# Single substitutions in a minibinder against a putative aspartyl protease

The target was a putative aspartyl protease from Oscillatoriophycideae, or possibly one domain of it, with the sequence: MLDANGEAVDLGELCSGGSEAVPNPGVFTVPIKRREANTAVIDVVINGEHTFEMLLDTGASGTVLTPEMANVLAIEIQGTTQIATAGGVVKAYWGRVNTLATGGITKKDVDVVIAPNLPIGLLGQDFFGNYDLVVRKDTIEFHVRK

The starting design was a 73-residue minibinder: GPDNFHLFPPFAEAFLEMARMMERHDAKMAKISSRAERKEANREFRKRIDRVFFKALAQYYRDQRRAAGLGPQ

Modelled complex:
């Protein structure tokens, strides 16, 4: 008599199942692609189909895209907004993306700023603000607070 | 809505300088008809803009480490 399906139990399954690494509940990770001025660059998937490199931890309160990214994503401009500065304001546009995803975290229905002249997008506090960030050598860890 | 997108990125003065550089660049480009000259001018503009942006990013990184009480690493 064998298991319920008439198959012998594979000894390799029993041995290999002995000690998987303990999961780290509430921790999500993403590879660091490179650093620019000591600031991590990571891959972010937008609308489930386009992957962009974006800067993490720039102090941006919202997520900022380049005009080139907005064109690739075919973002409909919803209106204008401002980036306040000590010397004045910089006019920008805003729109919406269906999803932002990295490290196994997905945010849905996200309003984004589209600002001219950026070399790269900025992933903002609207994405990771509920997480504590731990910067390792080759990865970013997003730790759920509490 | 637009009221929810009043952003204060750490690079605000760099964004303003980059906007001013773009205005000057657009004025320069209006006087160039050669495709080769336009391509070179855009390449040089992109290089200058990127230098402004990444210099500001480096300063922000140093400022954040100082505010957190971290010394040089």
């Amino acid at each position: 008599m064998l298991d319920a399906n008439g198959e012998a139990v594979d000894l390799g399954e029993l041995c290999s199942g002995g000690s998987e690494a303990v999961p780290n509940p509430g921790v999500f990770t993403v590879p660091i692609k490179r650093r620019e001025a000591n600031t991590a660059v990571i891959d972010v998937v937008i609308n489930g189909e386009h992957t962009f490199e974006m800067l993490l931890d720039t102090g941006a309160s919202g997520t900022v895209l380049t005009p080139e990214m907005a064109n690739v994503l075919a973002i409909e401009i919803q209106g204008t907004t401002q980036i306040a500065t000590a010397g004045g304001v910089v006019k920008a546009y805003w729109g919406r993306v269906n999803t932002l995803a990295t490290g196994g975290i997905t945010k849905k229905d996200v309003d984004v700023v589209i600002a001219p002249n950026l070399p790269i997008g900025l992933l903002g506090q609207d994405f990771f603000g509920n997480y504590d960030l731990v910067v390792r050598k080759d990865t970013i860890e997003f730790h759920v607070r509490k | 809505g637009p009221d929810n997108f009043h952003l204060f990125p750490p690079f605000a003065e760099a964004f303003l300088e980059m906007a001013r550089m773009m205005e000057r660049h657009d004025a320069k480009m209006a006087k160039i008809s050669s495709r080769a000259e336009r391509k070179e001018a855009n390449r040089e503009f992109r290089k200058r803009i990127d230098r402004v942006f990444f210099k500001a990013l480096a300063q922000y990184y140093r400022d954040q480490r100082r505010a957190a009480g971290l010394g040089p690493q």

In the starting model, the binder's N-terminal loop lay against target Trp94, Asp111 and Val113. Its first helix ran along the target's Ile83 to Val90 segment, while its second reached from the Asn117 to Leu122 loop across Leu55 to Asn38. Nothing was measured in the laboratory; structures and outcomes alike were computed. Each design added one substitution to the best sequence so far, the incumbent, and replaced it only if it ranked higher.

## A19R

Binder Ala19, in the first helix, had no consistent contact with the target. A19R was predicted to weaken binding greatly. The variant could not be placed reliably on the target, so no contacts explained the loss, although a long, charged side chain may simply have lacked room.

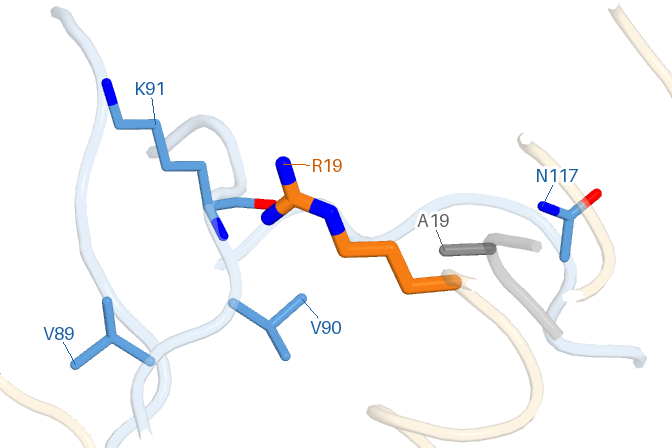
A19R near target Val89, Val90, Lys91 and Asn117, with the old side chain gray, the new one orange and target residues blue. Throughout, dashed lines are the polar contacts of just the one model drawn; the text follows the consensus of the predictions, so the two can differ.

## P2F

Binder Pro2, in the N-terminal loop, rested on target Trp94. What P2F did to predicted binding, relative to the incumbent, was essentially nothing. Phenylalanine met the same tryptophan, suggesting that either ring supplied enough nonpolar surface.

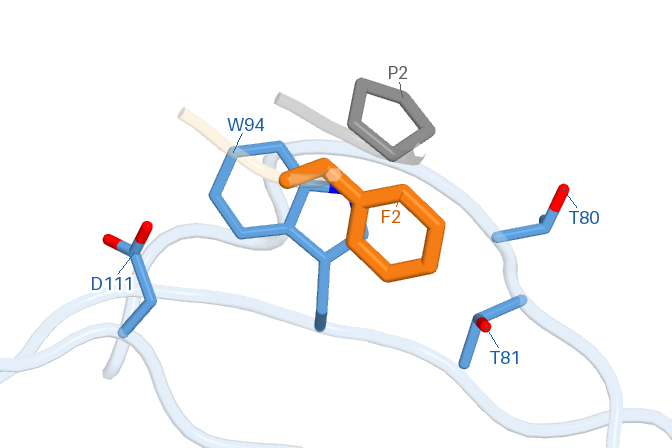
P2F with target Thr81, Trp94 and Asp111.

## F53E

Binder Phe53, in the second helix, sat among target Leu55, Leu118, Pro119 and Leu122. The F53E form performed far worse than the incumbent in the prediction. No dependable bound arrangement emerged, probably because burying a carboxylate among hydrocarbon side chains is costly.

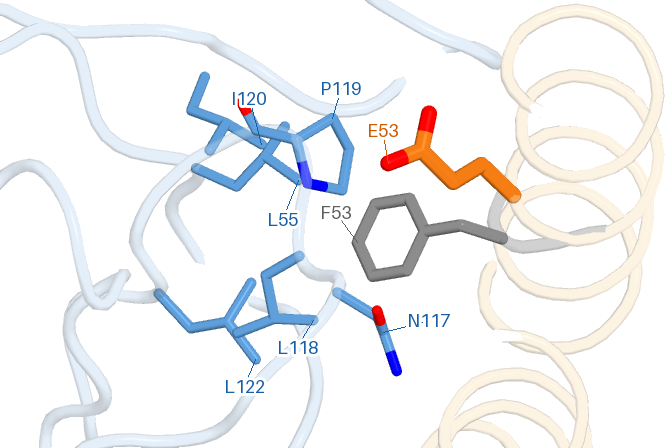
F53E laid onto the earlier design's pose, with target Leu55, Leu118, Pro119 and Leu122.

## L57M

One turn further along, binder Leu57 touched target Ala37, Thr39 and Leu55. When L57M was compared with the incumbent, the computed outcome was strongly negative for binding. The position of the binder became uncertain. Since methionine is also nonpolar, the site may have depended on the branched, less flexible shape of leucine.

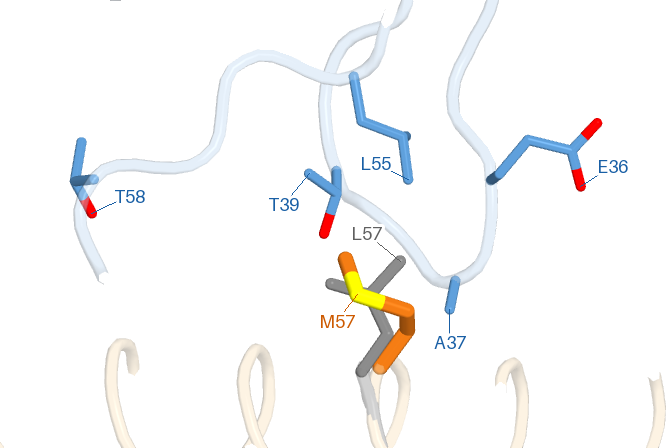
L57M with target Ala37, Thr39 and Leu55.

## F15Y

Binder Phe15, in the first helix, lay against target Ile83 and Leu118. With F15Y introduced, binding was expected to weaken. Tyrosine kept both partners and also reached target Val90 and Ala115, but its hydroxyl showed no hydrogen bond to the target. An unsatisfied polar group in these nonpolar surroundings may have outweighed the added contact.

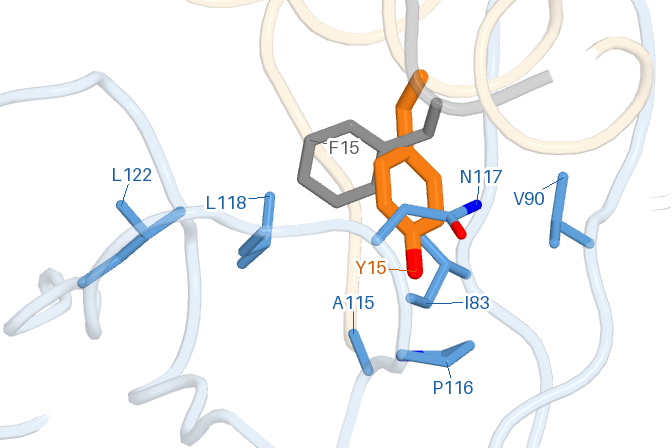
F15Y with target Ile83, Val90, Ala115 and Leu118.

## A12G

Binder Ala12, also in the first helix, rested on target Thr85. A12G sharply weakened predicted binding. Glycine only grazed Thr85, and a new contact between binder Pro2 and target Asp111 did not compensate. Removing the methyl group probably cost both close packing and helix stability.

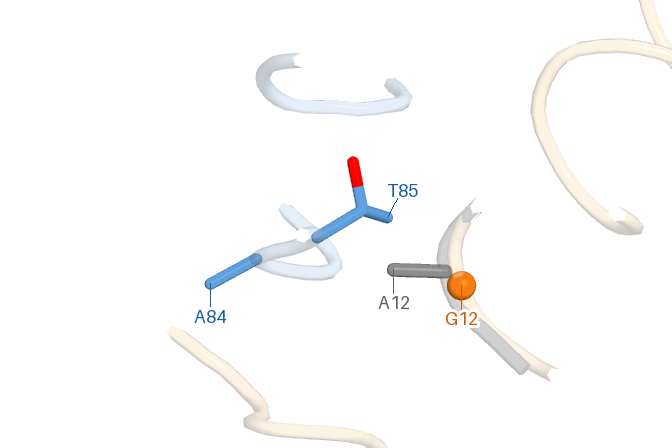
A12G with target Ala84 and Thr85.

## F53L

This design returned to binder Phe53 and its cluster of target leucines and Pro119. The effect of F53L on modelled binding was a large reduction, and no reliable complex was obtained. Nonpolar character alone appeared insufficient, perhaps because leucine could not fill the space occupied by the flat ring.

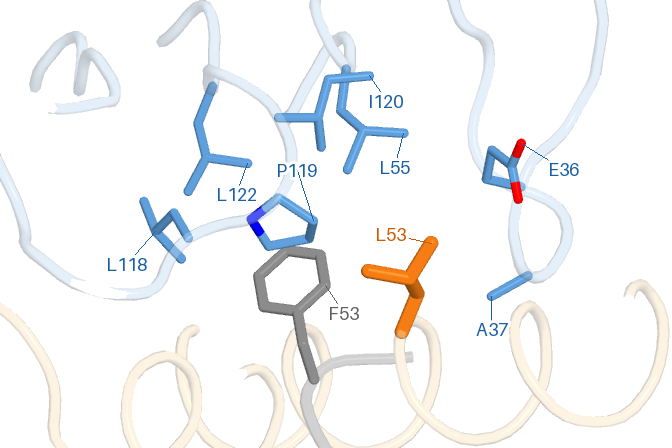
F53L with target Leu55, Leu118, Pro119, Ile120 and Leu122.

## R46P

Binder Arg46, in the second helix, donated a hydrogen bond to the backbone of target Asn117. The R46P form was predicted to perform far worse than the incumbent and had no well-defined placement on the target. Proline lacks the amide hydrogen that a helix requires, so it may have distorted the helix carrying binder Phe53 and Leu57.

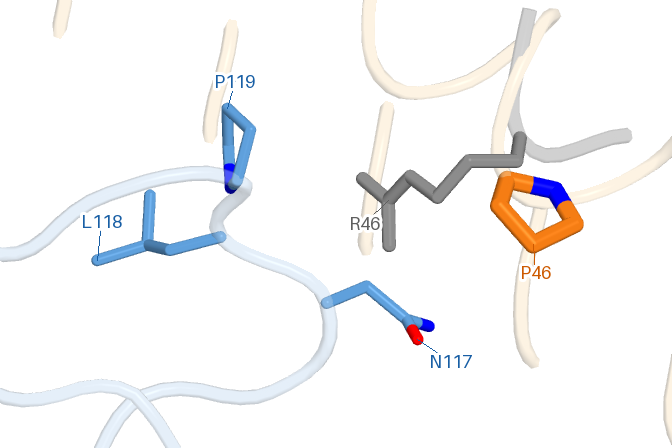
R46P with target Asn117, Leu118 and Pro119.

## Y60Q

Binder Tyr60, in the second helix, lay over target Thr58 and Gly59 and formed a hydrogen bond with the Gly59 backbone. The computed outcome of Y60Q was positive for binding, and this design became the incumbent.

Glutamine bonded to target Asp57 instead. Binder His6 now touched target Ser61, and binder Phe8 formed a backbone-to-backbone hydrogen bond with Gly59. In the first helix, Met22 gained contact with target Pro116 while Met18 left Asn117. The smaller amide plausibly suited the aspartate and freed Gly59 to pair with the binder's loop.

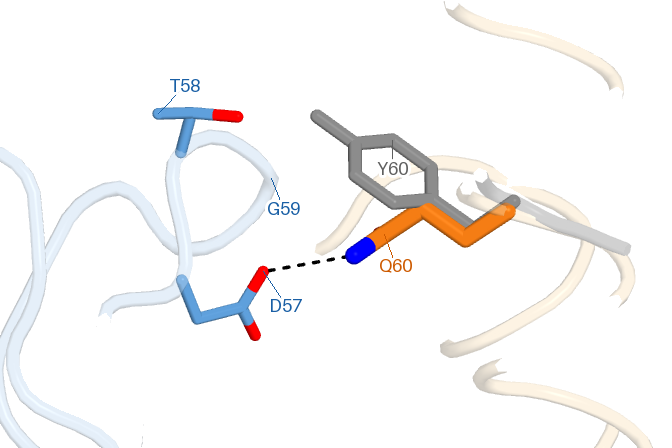
Y60Q with target Asp57, Thr58 and Gly59.

## F53Y

In the new incumbent, binder Phe53 touched target Ile120 as well as Leu55, Leu118, Pro119 and Leu122. Introducing F53Y was expected to weaken binding severely. Tyrosine formed a hydrogen bond with target Glu36 and kept Pro119 and Ile120, but lost the leucines. Among other shifts, binder Arg46 released target Asn117, which bonded to the backbone of binder Phe15. The hydroxyl seemed to have drawn the ring out of its nonpolar seat.

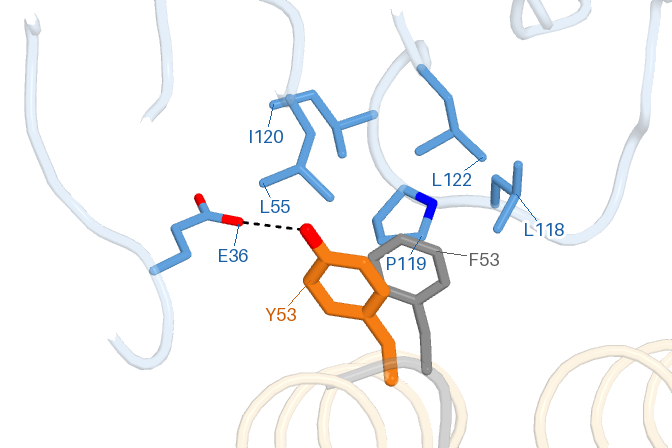
F53Y with target Glu36, Leu55, Leu118, Pro119, Ile120 and Leu122.

## A12L

Binder Ala12 still rested on target Thr85. A12L weakened predicted binding. Leucine retained that contact and binder Arg20 bonded to the backbone of target Gly87, but binder Phe15 lost Ile83 and Arg46 no longer packed against Asn117. The extra bulk may have displaced the helix. Taken with the glycine result, this suggested a space sized for a methyl group.

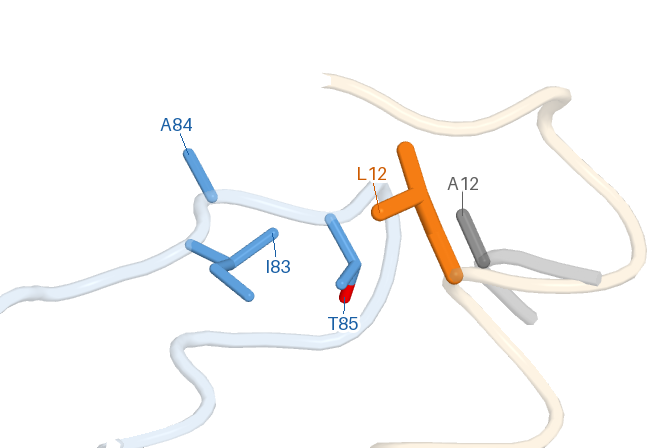
A12L with target Ile83, Ala84 and Thr85.

## F8S

Binder Phe8, in the N-terminal loop, leaned on target Gly59, and their backbones shared a hydrogen bond. What F8S did to predicted binding was improve it, and the substitution was carried forward alongside Y60Q.

Serine preserved the backbone bond without the packing. Binder Phe15 gained target Ala115, and binder Met18 returned to Asn117. Because the bond needed no ring, a small polar residue may have allowed the first helix to settle more closely.

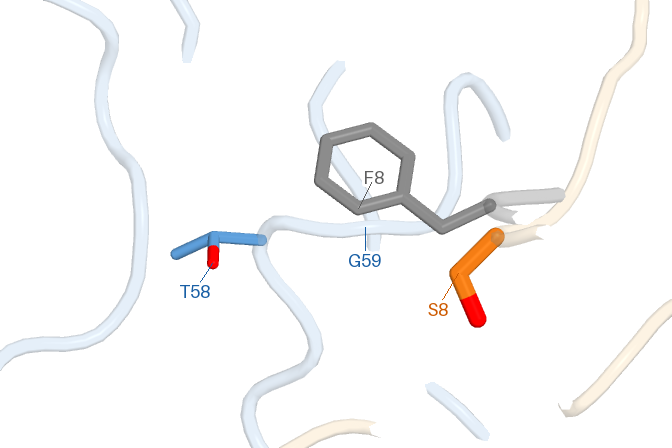
F8S with target Thr58 and Gly59.

## G1V

Binder Gly1 made only glancing contact with target Trp94 and Asp111. In the prediction, the G1V form performed on a par with the incumbent and was not retained. Valine lay against Trp94 and bonded through its backbone to Asp111, which binder Pro2 also touched. Such contacts may have been worth little at a mobile chain end.

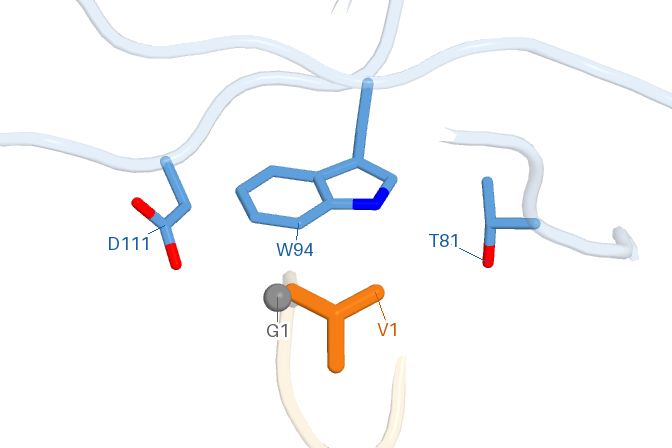
G1V with target Thr81, Trp94 and Asp111.

## R46K

Binder Arg46 still bonded to the backbone of target Asn117. Compared with the incumbent, R46K gave a flat computed outcome for binding. Lysine made no persistent target contact, so the bond appeared dispensable. This supported the view that proline had acted mainly by disturbing the helix.

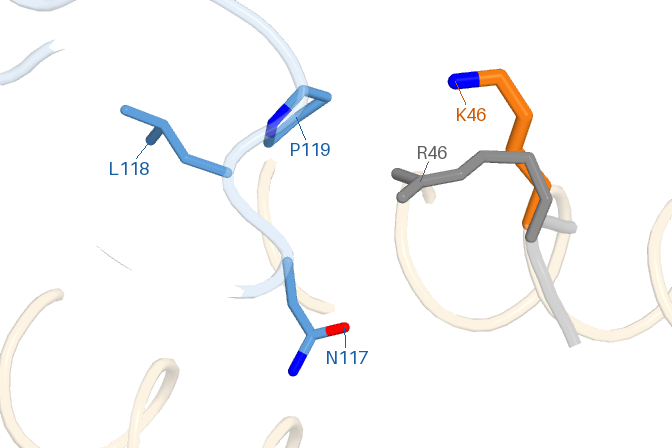
R46K with target Asn117, Leu118 and Pro119.

## H6Q

Binder His6 touched target Ser61 and held it through hydrogen bonds from the loop's backbone. With H6Q introduced, binding was expected to stay about the same. Glutamine kept the bonds but lost the packing, and binder Met18 left target Asn117. The main chain probably supplied what mattered here.

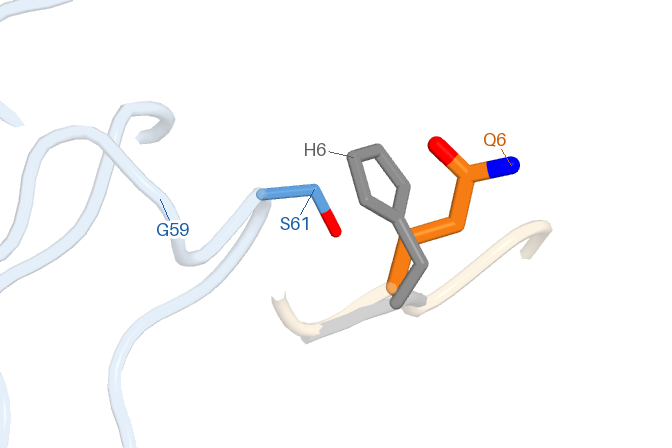
H6Q with target Gly59 and Ser61.

## Y61H

Binder Tyr61, in the second helix, lay against target Asn38. Y61H left predicted binding essentially unchanged. Histidine maintained the contact, presumably because it too offered a flat, partly polar ring to the asparagine.

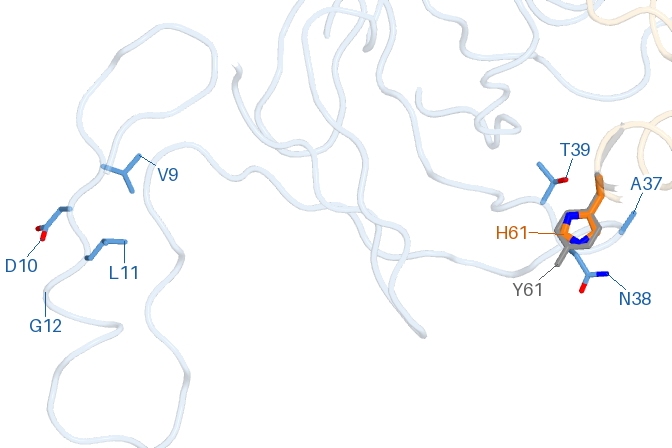
Y61H with target Ala37, Asn38, Thr39 and the Val9 to Gly12 segment.

## D3H

Binder Asp3, in the N-terminal loop, had no regular partner on the target. D3H did essentially nothing to modelled binding. Histidine found no partner either, consistent with a side chain facing solvent.

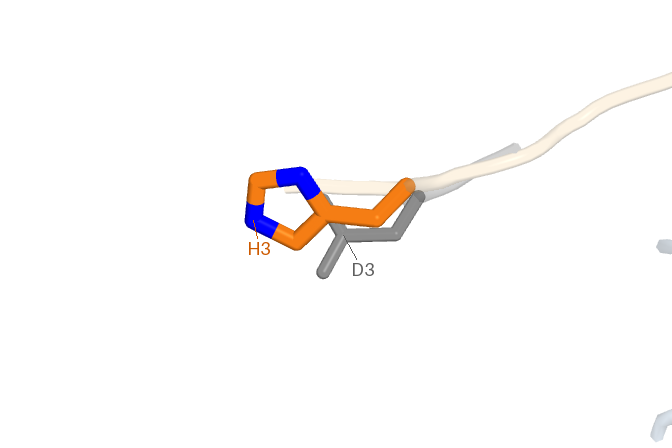
D3H, with no target residue close enough to be drawn.

## Y61L

The incumbent retained binder Tyr61 against target Asn38. The Y61L form was predicted to perform worse. Leucine still touched Asn38; elsewhere, binder Ser8 packed against target Gly59, binder Arg20 bonded to the Gly87 backbone, and binder Met18 lost Asn117. These contacts did not clearly explain the decline, although the tolerance of histidine suggested a preference for a planar, polar ring.

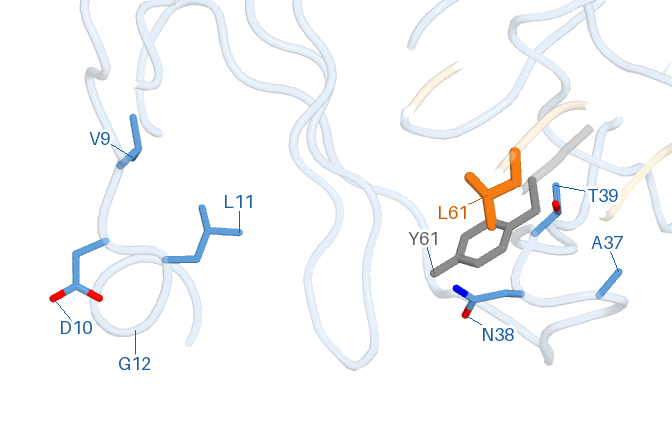
Y61L with target Ala37, Asn38, Thr39 and the Val9 to Gly12 segment.

## The final design and the preferences of the site

The best design combined Y60Q and F8S: GPDNFHLSPPFAEAFLEMARMMERHDAKMAKISSRAERKEANREFRKRIDRVFFKALAQQYRDQRRAAGLGPQ

It ranked far above the starting design, and its interface was predicted with confidence. The binder's N-terminal loop ran along target Gly59 to Gly62, while binder Gln60 and Gln64 formed hydrogen bonds with target Asp57 and Thr58, respectively.

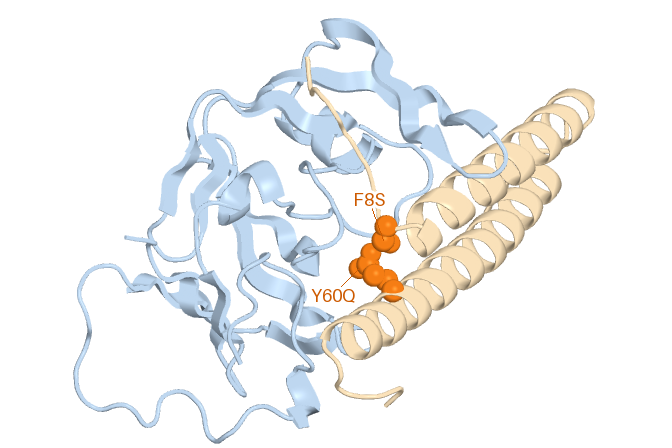
The whole final complex, with the target pale blue, the binder pale orange and the side chains introduced by F8S and Y60Q as orange spheres.

The predictions favored an interface carried by closely fitted nonpolar side chains. These were binder Phe53 among target Leu55, Leu118 and Pro119, binder Leu57 beside Ala37 and Thr39, binder Phe15 against Ile83 and Leu118, and binder Ala12 on Thr85. Every replacement tried at these positions ranked lower, even the conservative ones.

Near target Asp57 and Gly59, they favored smaller polar residues over aromatic ones, with glutamine at binder position 60 and serine at 8 beside a loop bonded through its backbone. Position 61 accepted tyrosine or histidine, position 46 accepted arginine or lysine, and the substitutions tried at 1, 2, 3 and 6 made little difference. The predictions argued against hydroxyls on the rings at 15 and 53, glutamate or leucine at 53, methionine at 57, glycine or leucine at 12, arginine at 19, leucine at 61 and a helix-breaking proline at 46.